Designing a minibinder for CcmA

This site on CcmA, a cell shape determination protein from Bacteroidota, poses a mixed chemical problem. Its strands and loops present backbone groups that need hydrogen-bond partners, interspersed with hydrophobic side chains and small polar ones. A binder has to suit all of them at once.

Target sequence: MISSTKKHPEQAQASNRILTGTSIQGDVQTDGDIRVDGSVKGNMKVSGKLVIGQQGVIDGEVECKNASIAGTLRGTLKVAQSMSLSASADIQGNVQTEKLSVEPGASINGSVSMGTVMKKVGENENETSKTA

Starting minibinder, 78 residues: SGAERREQRMIVLAMYAIMDLVERRWRGREPLLTLNINKERKTMEVIVRYNDGREFRFMAYPFTRESLRRVLEEIRGA

The predicted pose of the binder on its target:
Amino acid sequence: MISSTKKHPEQAQASNRILTGTSIQGDVQTDGDIRVDGSVKGNMKVSGKLVIGQQGVIDGEVECKNASIAGTLRGTLKVAQSMSLSASADIQGNVQTEKLSVEPGASINGSVSMGTVMKKVGENENETSKTA
Amino acid sequence: SGAERREQRMIVLAMYAIMDLVERRWRGREPLLTLNINKERKTMEVIVRYNDGREFRFMAYPFTRESLRRVLEEIRGA
Repeated sequence: MISSTKKHPEQAQASNRILTGTSIQGDVQTDGDIRVDGSVKGNMKVSGKLVIGQQGVIDGEVECKNASIAGTLRGTLKVAQSMSLSASADIQGNVQTEKLSVEPGASINGSVSMGTVMKKVGENENETSKTA
Repeated sequence: SGAERREQRMIVLAMYAIMDLVERRWRGREPLLTLNINKERKTMEVIVRYNDGREFRFMAYPFTRESLRRVLEEIRGA
């Protein structure tokens, strides 16, 4: 569920949560959304939205579709669409996304890349027709 | 610290101004905007890469309103 999920609570309830006090050392993969309020050290692949709560800490390489970050991310985060950083966010490392929203106060130390990663010169016969 | 907090806010505001300027000036070249922020050295490197592989690089050092405003003017003039 994406843009209309907030209007139907029962359809938004199917998401994963790692609660405060929970620590994972290993990899996490989900086809859905996940909220991290505890600690994860390892790689994460999230097909949906990743939320890092204010007390959440992720140390590793993360891929997701959309992200909302109020806690700490150390390492690399690749966000396919949109990433938002709350004022409490602490980013140490490299982040890539198409669109970025950042509240004043967020701390970023490292690289942030925004926009289309690369348009191949002279190649776009099929890509342009598919995205339009 | 209060000084560090003001610095972080200034960096975020500069990021927004850079993002908006790059999008408005170079939308047709589909730029990739990279901001390299080093808080220890108090530098922000702004890299704008076009889809044809050309790059422009700008440096703000140190984090002051004046240095960040100068980077915006350099980006606007490029």

Every structure and outcome here reflects how a computational model sees the interface, and none is a laboratory measurement.

In the starting design, the binder's first strand pairs with a target strand: binder L33, L35 and I37 form backbone hydrogen bonds with target M114, V112 and G110, respectively. The binder's first helix covers target L100, V102, P104 and I108. Each mutant changes one binder residue in the reference, meaning the best design so far, initially the starting design.

Problem: What does R49G, in the binder's second strand, do to the design?

Solution: The change is predicted to be tolerated, and the reference stays. Neither arginine nor glycine makes lasting contact with the target, which may explain why a whole side chain is dispensable.

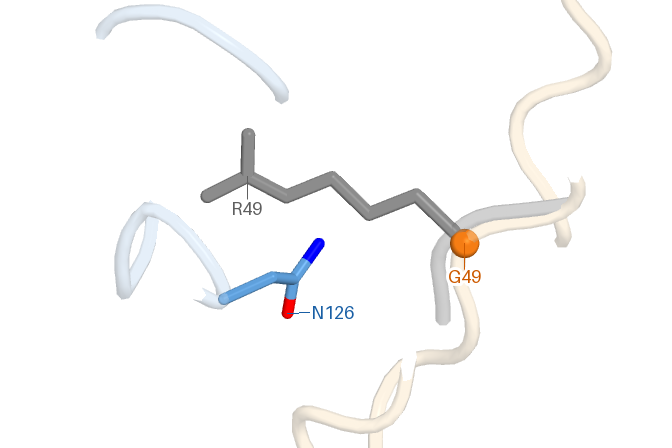
R49G and target N126, with the old binder laid onto the new pose, the old side chain gray, the new residue orange and the target blue. Throughout, dashed lines are the polar contacts of just the one model drawn; some don't hold up in repeat predictions, and the text doesn't count them.

Problem: How does I37T, in the first strand, fare?

Solution: It brings a large predicted loss and is discarded. Threonine keeps the backbone hydrogen bond to target G110, but isoleucine's contact with target I108 disappears and the pose shifts. Strand pairing apparently needs hydrophobic support here that the smaller, polar threonine cannot supply.

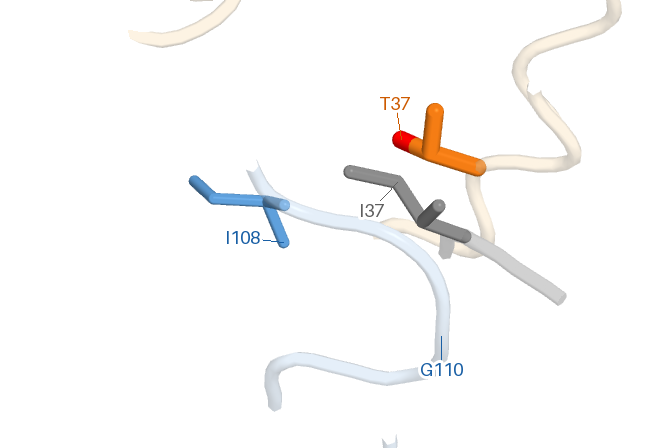
I37T with target I108 and G110.

Problem: What follows from M15N, in the first helix?

Solution: The mutant scores far below the reference, so M15 stays. Methionine rests against target I108, whereas with asparagine the model cannot place the binder reliably. A short amide is probably a poor partner for that hydrophobic residue, though the new contacts are unknown.

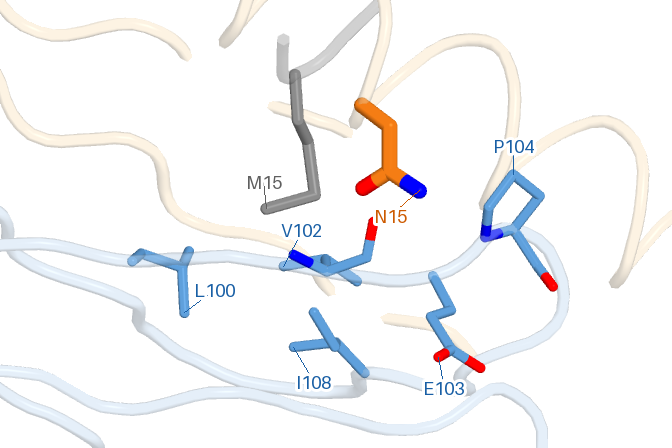
M15N laid onto the earlier design's pose, with target L100, V102, P104 and I108.

Problem: Does R25K, later in that helix, matter?

Solution: It scores about level, leaving the reference in place. The positive charge is preserved, and neither residue steadily engages the target.

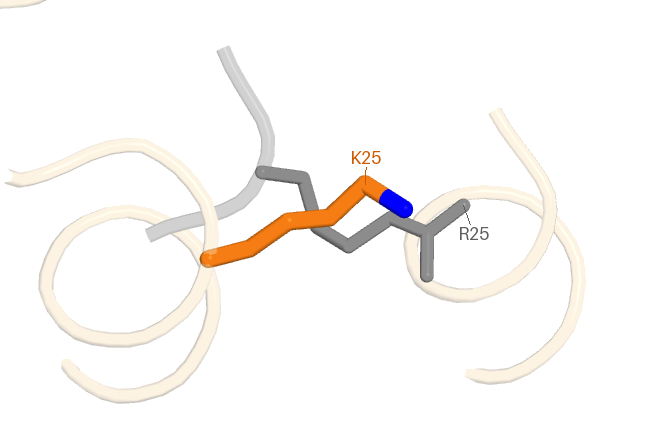
R25K, with no target residue near enough to draw.

Problem: What is the effect of Q8N, early in the first helix?

Solution: The modelled interface improves, and this mutant becomes the reference. Glutamine touches target S107, while asparagine lies against G105 and A106 as well. Being one methylene shorter may let the amide sit more snugly beside these small loop residues.

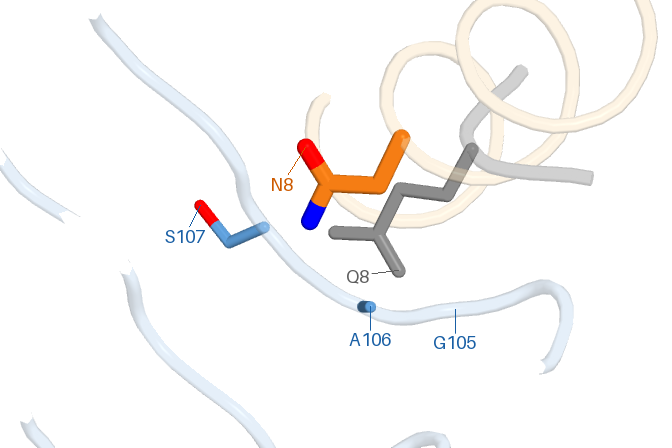
Q8N with target G105, A106 and S107.

Problem: How does the design respond to N36V, in the first strand?

Solution: There is no clear predicted gain or loss, and N36 stays. Its hydrogen bond to target S111 gives way to glancing contact with target G110 and S111, while binder L32 picks up contact with target M114. The bond seems dispensable.

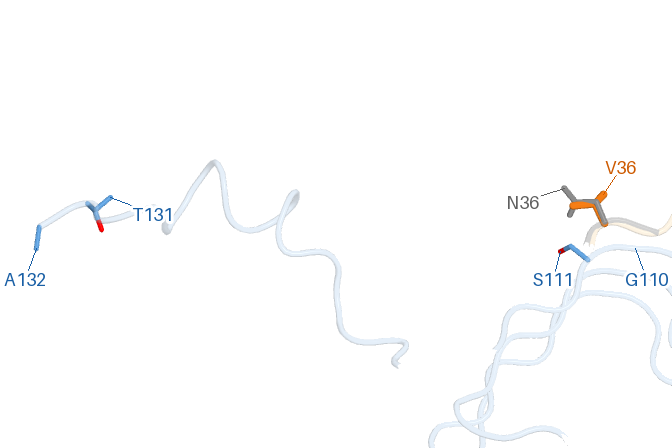
N36V with target G110, S111, T131 and A132.

Problem: What happens with E45Q, in the second strand?

Solution: The change is predicted to be neutral and is not kept. It removes a negative charge at a position with no stable target contact before or after.

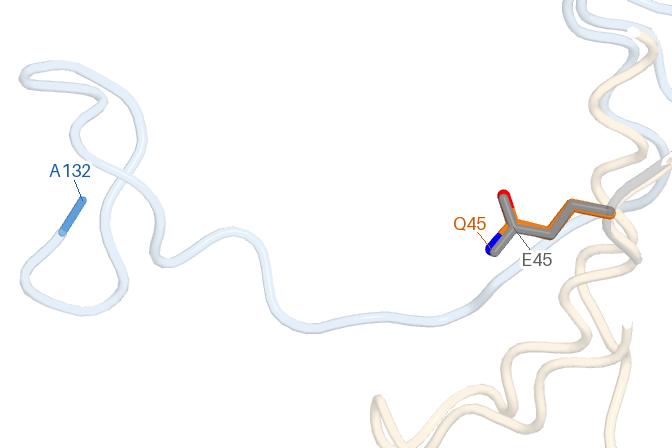
E45Q with target A132.

Problem: Where does L32E, in the first strand, rank?

Solution: It scores alongside the reference, which stands. In the reference, leucine touches target G115 and V117, and glutamate retains only V117. This end of the strand may be exposed enough for water to accommodate a charge.

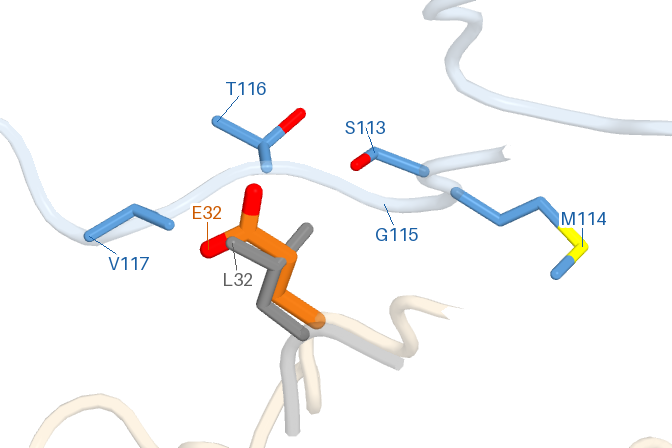
L32E with target S113 through V117.

Problem: What does N8G do in the first helix?

Solution: It is predicted to be damaging, so N8 is retained. Asparagine meets target G105, A106 and S107, but glycine only grazes A106. Lost packing is a likely cause, and glycine's flexibility may also weaken the helix.

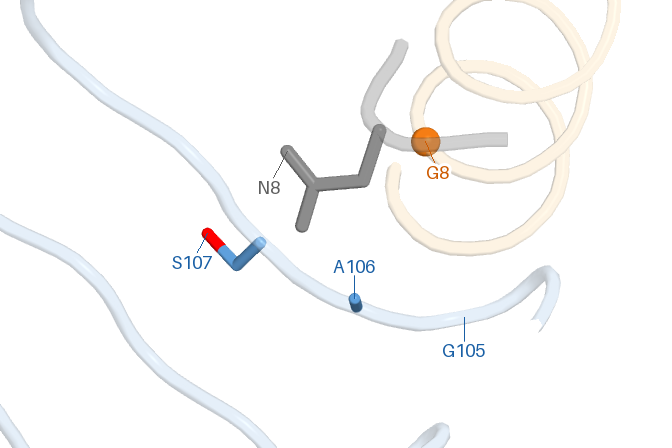
N8G with target G105, A106 and S107.

Problem: How does Y50L, in the second strand, compare?

Solution: It gives a predicted gain and joins N8 in the new reference. Neither residue has steady target contact, so the contacts do not explain the result. An effect on the binder's own fold is possible.

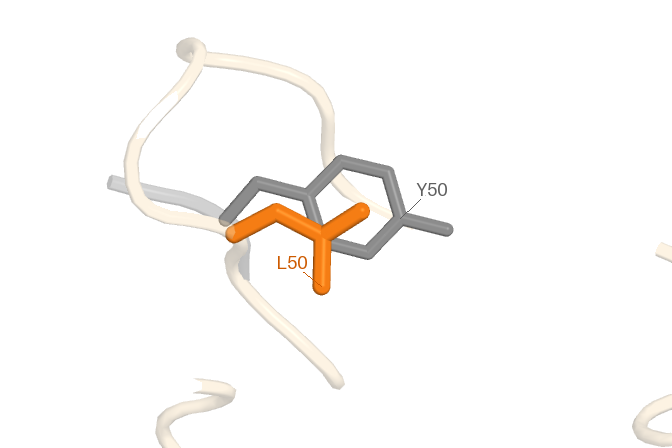
Y50L, with the old binder laid onto the new pose and no target residue close enough to show.

Problem: What comes of N36E, in the first strand?

Solution: It is predicted to be tolerated but is not carried forward. Glutamate loses the hydrogen bond to target S111 and only brushes G110 and S111. As with valine, the bond appears to count for little.

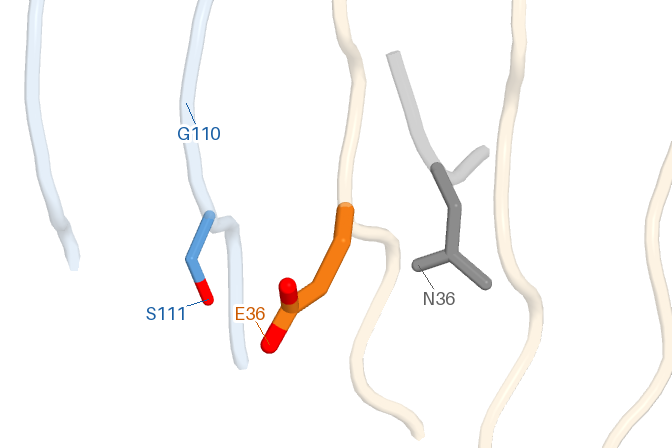
N36E with target G110 and S111.

Problem: And N36S, at the same position?

Solution: The modelled interface holds steady, and the reference is unchanged. Serine also trades the hydrogen bond for faint contact with target G110 and S111. Hydrophobic, charged and small polar replacements all fare alike, suggesting a permissive position.

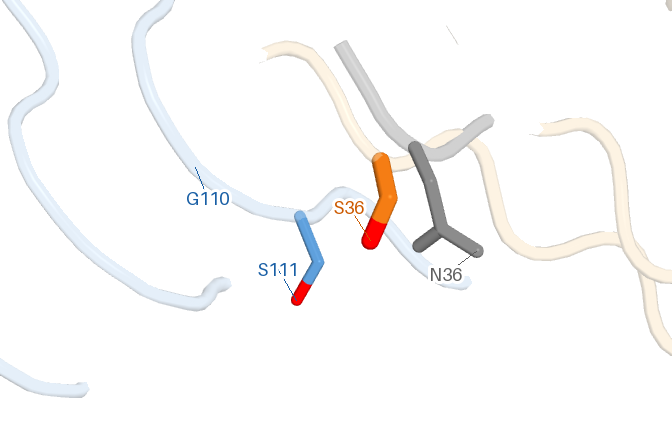
N36S with target G110 and S111.

Problem: What does Y16L, in the first helix, bring?

Solution: The change is predicted to be advantageous and enters the reference. Leucine gives up tyrosine's hydrogen bond to the backbone of target V102 but still leans on that residue. Meanwhile binder V12 gains target A106, and binder N8 loses target G105. A smaller hydrophobic side chain may let the helix settle in a way that outweighs the lost bond.

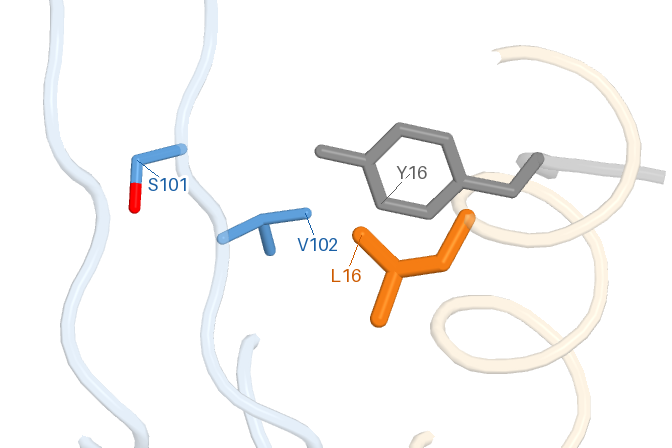
Y16L with target S101 and V102.

Problem: How does V12W, one helical turn earlier, perform?

Solution: The modelled interface deteriorates, and V12 stays. Valine fits against target V102, P104 and A106. Tryptophan exchanges A106 for E103 and hydrogen-bonds to the V102 backbone, but binder R9 loses target P104 and binder L16 loses target V102. The bulky ring probably holds its neighbours away from the surface.

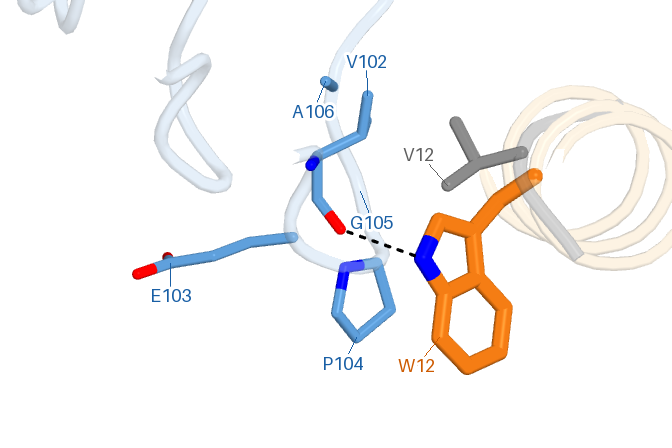
V12W with target V102 through A106.

Problem: What is the outcome of L16M, in the same helix?

Solution: The mutant scores about the same, so L16 remains. Contact moves from target V102 to P104, suggesting that flexible methionine finds a comparable nonpolar resting place.

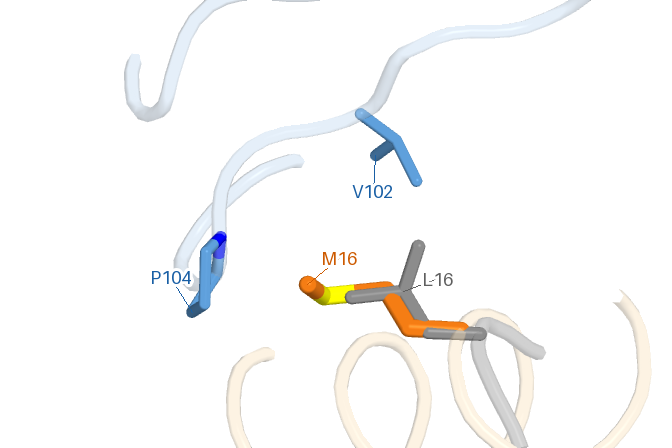
L16M with target V102 and P104.

Problem: Does L32I, in the first strand, make a difference?

Solution: It is predicted to be neutral, and L32 stays. In the current reference leucine touches target G115, whereas isoleucine touches V117. Together with the glutamate mutant, this suggests loose requirements beside this target loop.

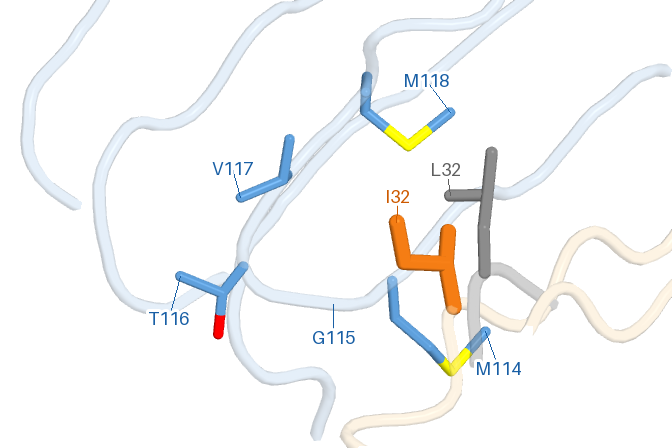
L32I with target M114 through M118.

Problem: What about R29M, in a binder loop?

Solution: The prediction hardly moves, and the reference holds. A charged side chain becomes nonpolar, but neither maintains contact with the target.

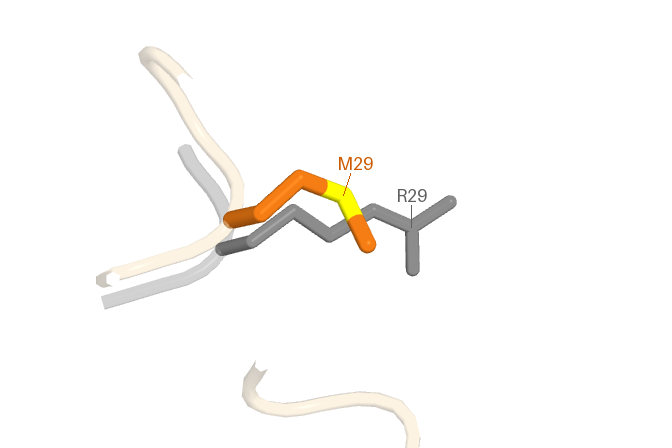
R29M, with no target residue within drawing range.

Problem: How does L33H, in the first strand, turn out?

Solution: It scores below the reference and is dropped. Histidine keeps both the backbone hydrogen bond and the packing with target M114. Elsewhere, binder N8 gains target G105 and A106, binder M15 gains target V112, and binder L16 loses target V102. These mixed shifts give no clear explanation, though a polar ring may suit the target's methionine less well than leucine does.

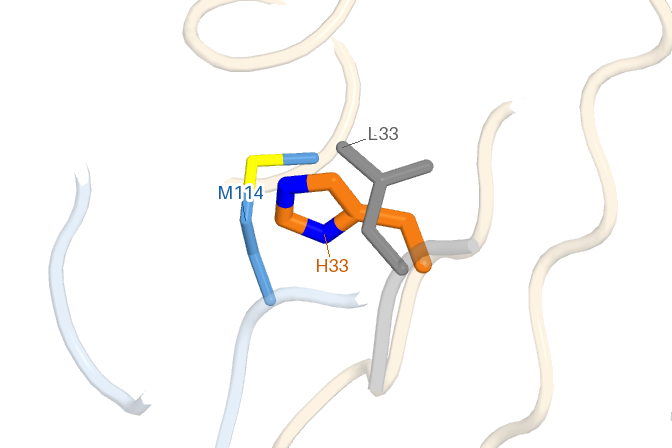
L33H with target M114.

Problem: What results from D52N, in a binder loop?

Solution: The change is predicted to be tolerated and is not adopted. Neither the acid nor the amide has a persistent partner on the target.

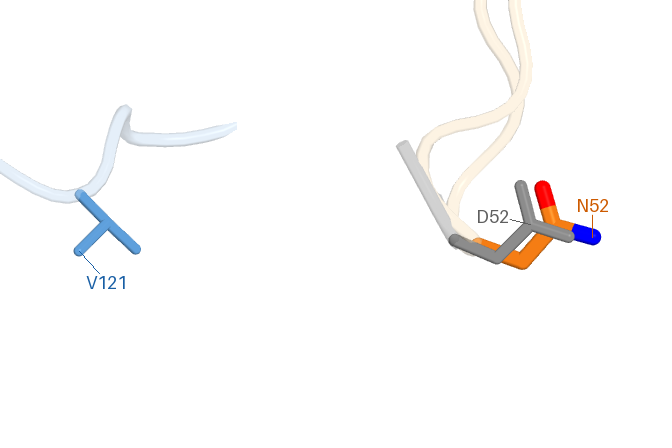
D52N with target V121.

The best design of the series carries Q8N, Y16L and Y50L. It scores far above the start, and its interface is predicted with confidence.

Final sequence: SGAERRENRMIVLAMLAIMDLVERRWRGREPLLTLNINKERKTMEVIVRLNDGREFRFMAYPFTRESLRRVLEEIRGA

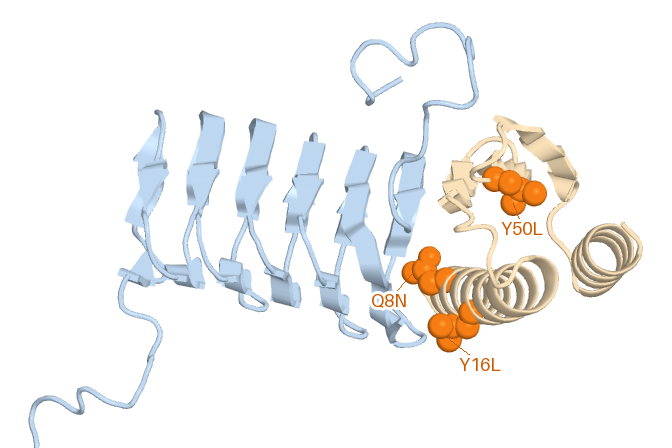
The whole final complex, with the target pale blue, the binder pale orange and side chains that differ from the start as orange spheres.

Against this target, the predictions favor a paired strand backed by a hydrophobic helix face. On the strand, binder L33, L35 and I37 supply the backbone hydrogen bonds, with the leucines covering target M114 and the isoleucine covering target I108. Binder T34 hydrogen-bonds to target S113, and binder K39 to target S107 and N109, although no mutant tests either.

On the helix, the predictions favor methionine at 15 against target I108, compact valine at 12, and leucine or methionine at 16 near target V102 and P104. Binder M19, also untested, spans target L100 and M114. At binder position 8, beside target S107, asparagine is preferred to glutamine or glycine. Leucine is favored over tyrosine at 50 without steady target contact, and binder positions 32 and 36 accept varied chemistry.

Above all, the predictions argue against polar replacements at binder positions 15 and 37, which both face target I108. They also disfavor histidine at 33, glycine at 8 and a ring as bulky as tryptophan at 12, even though it adds a hydrogen bond.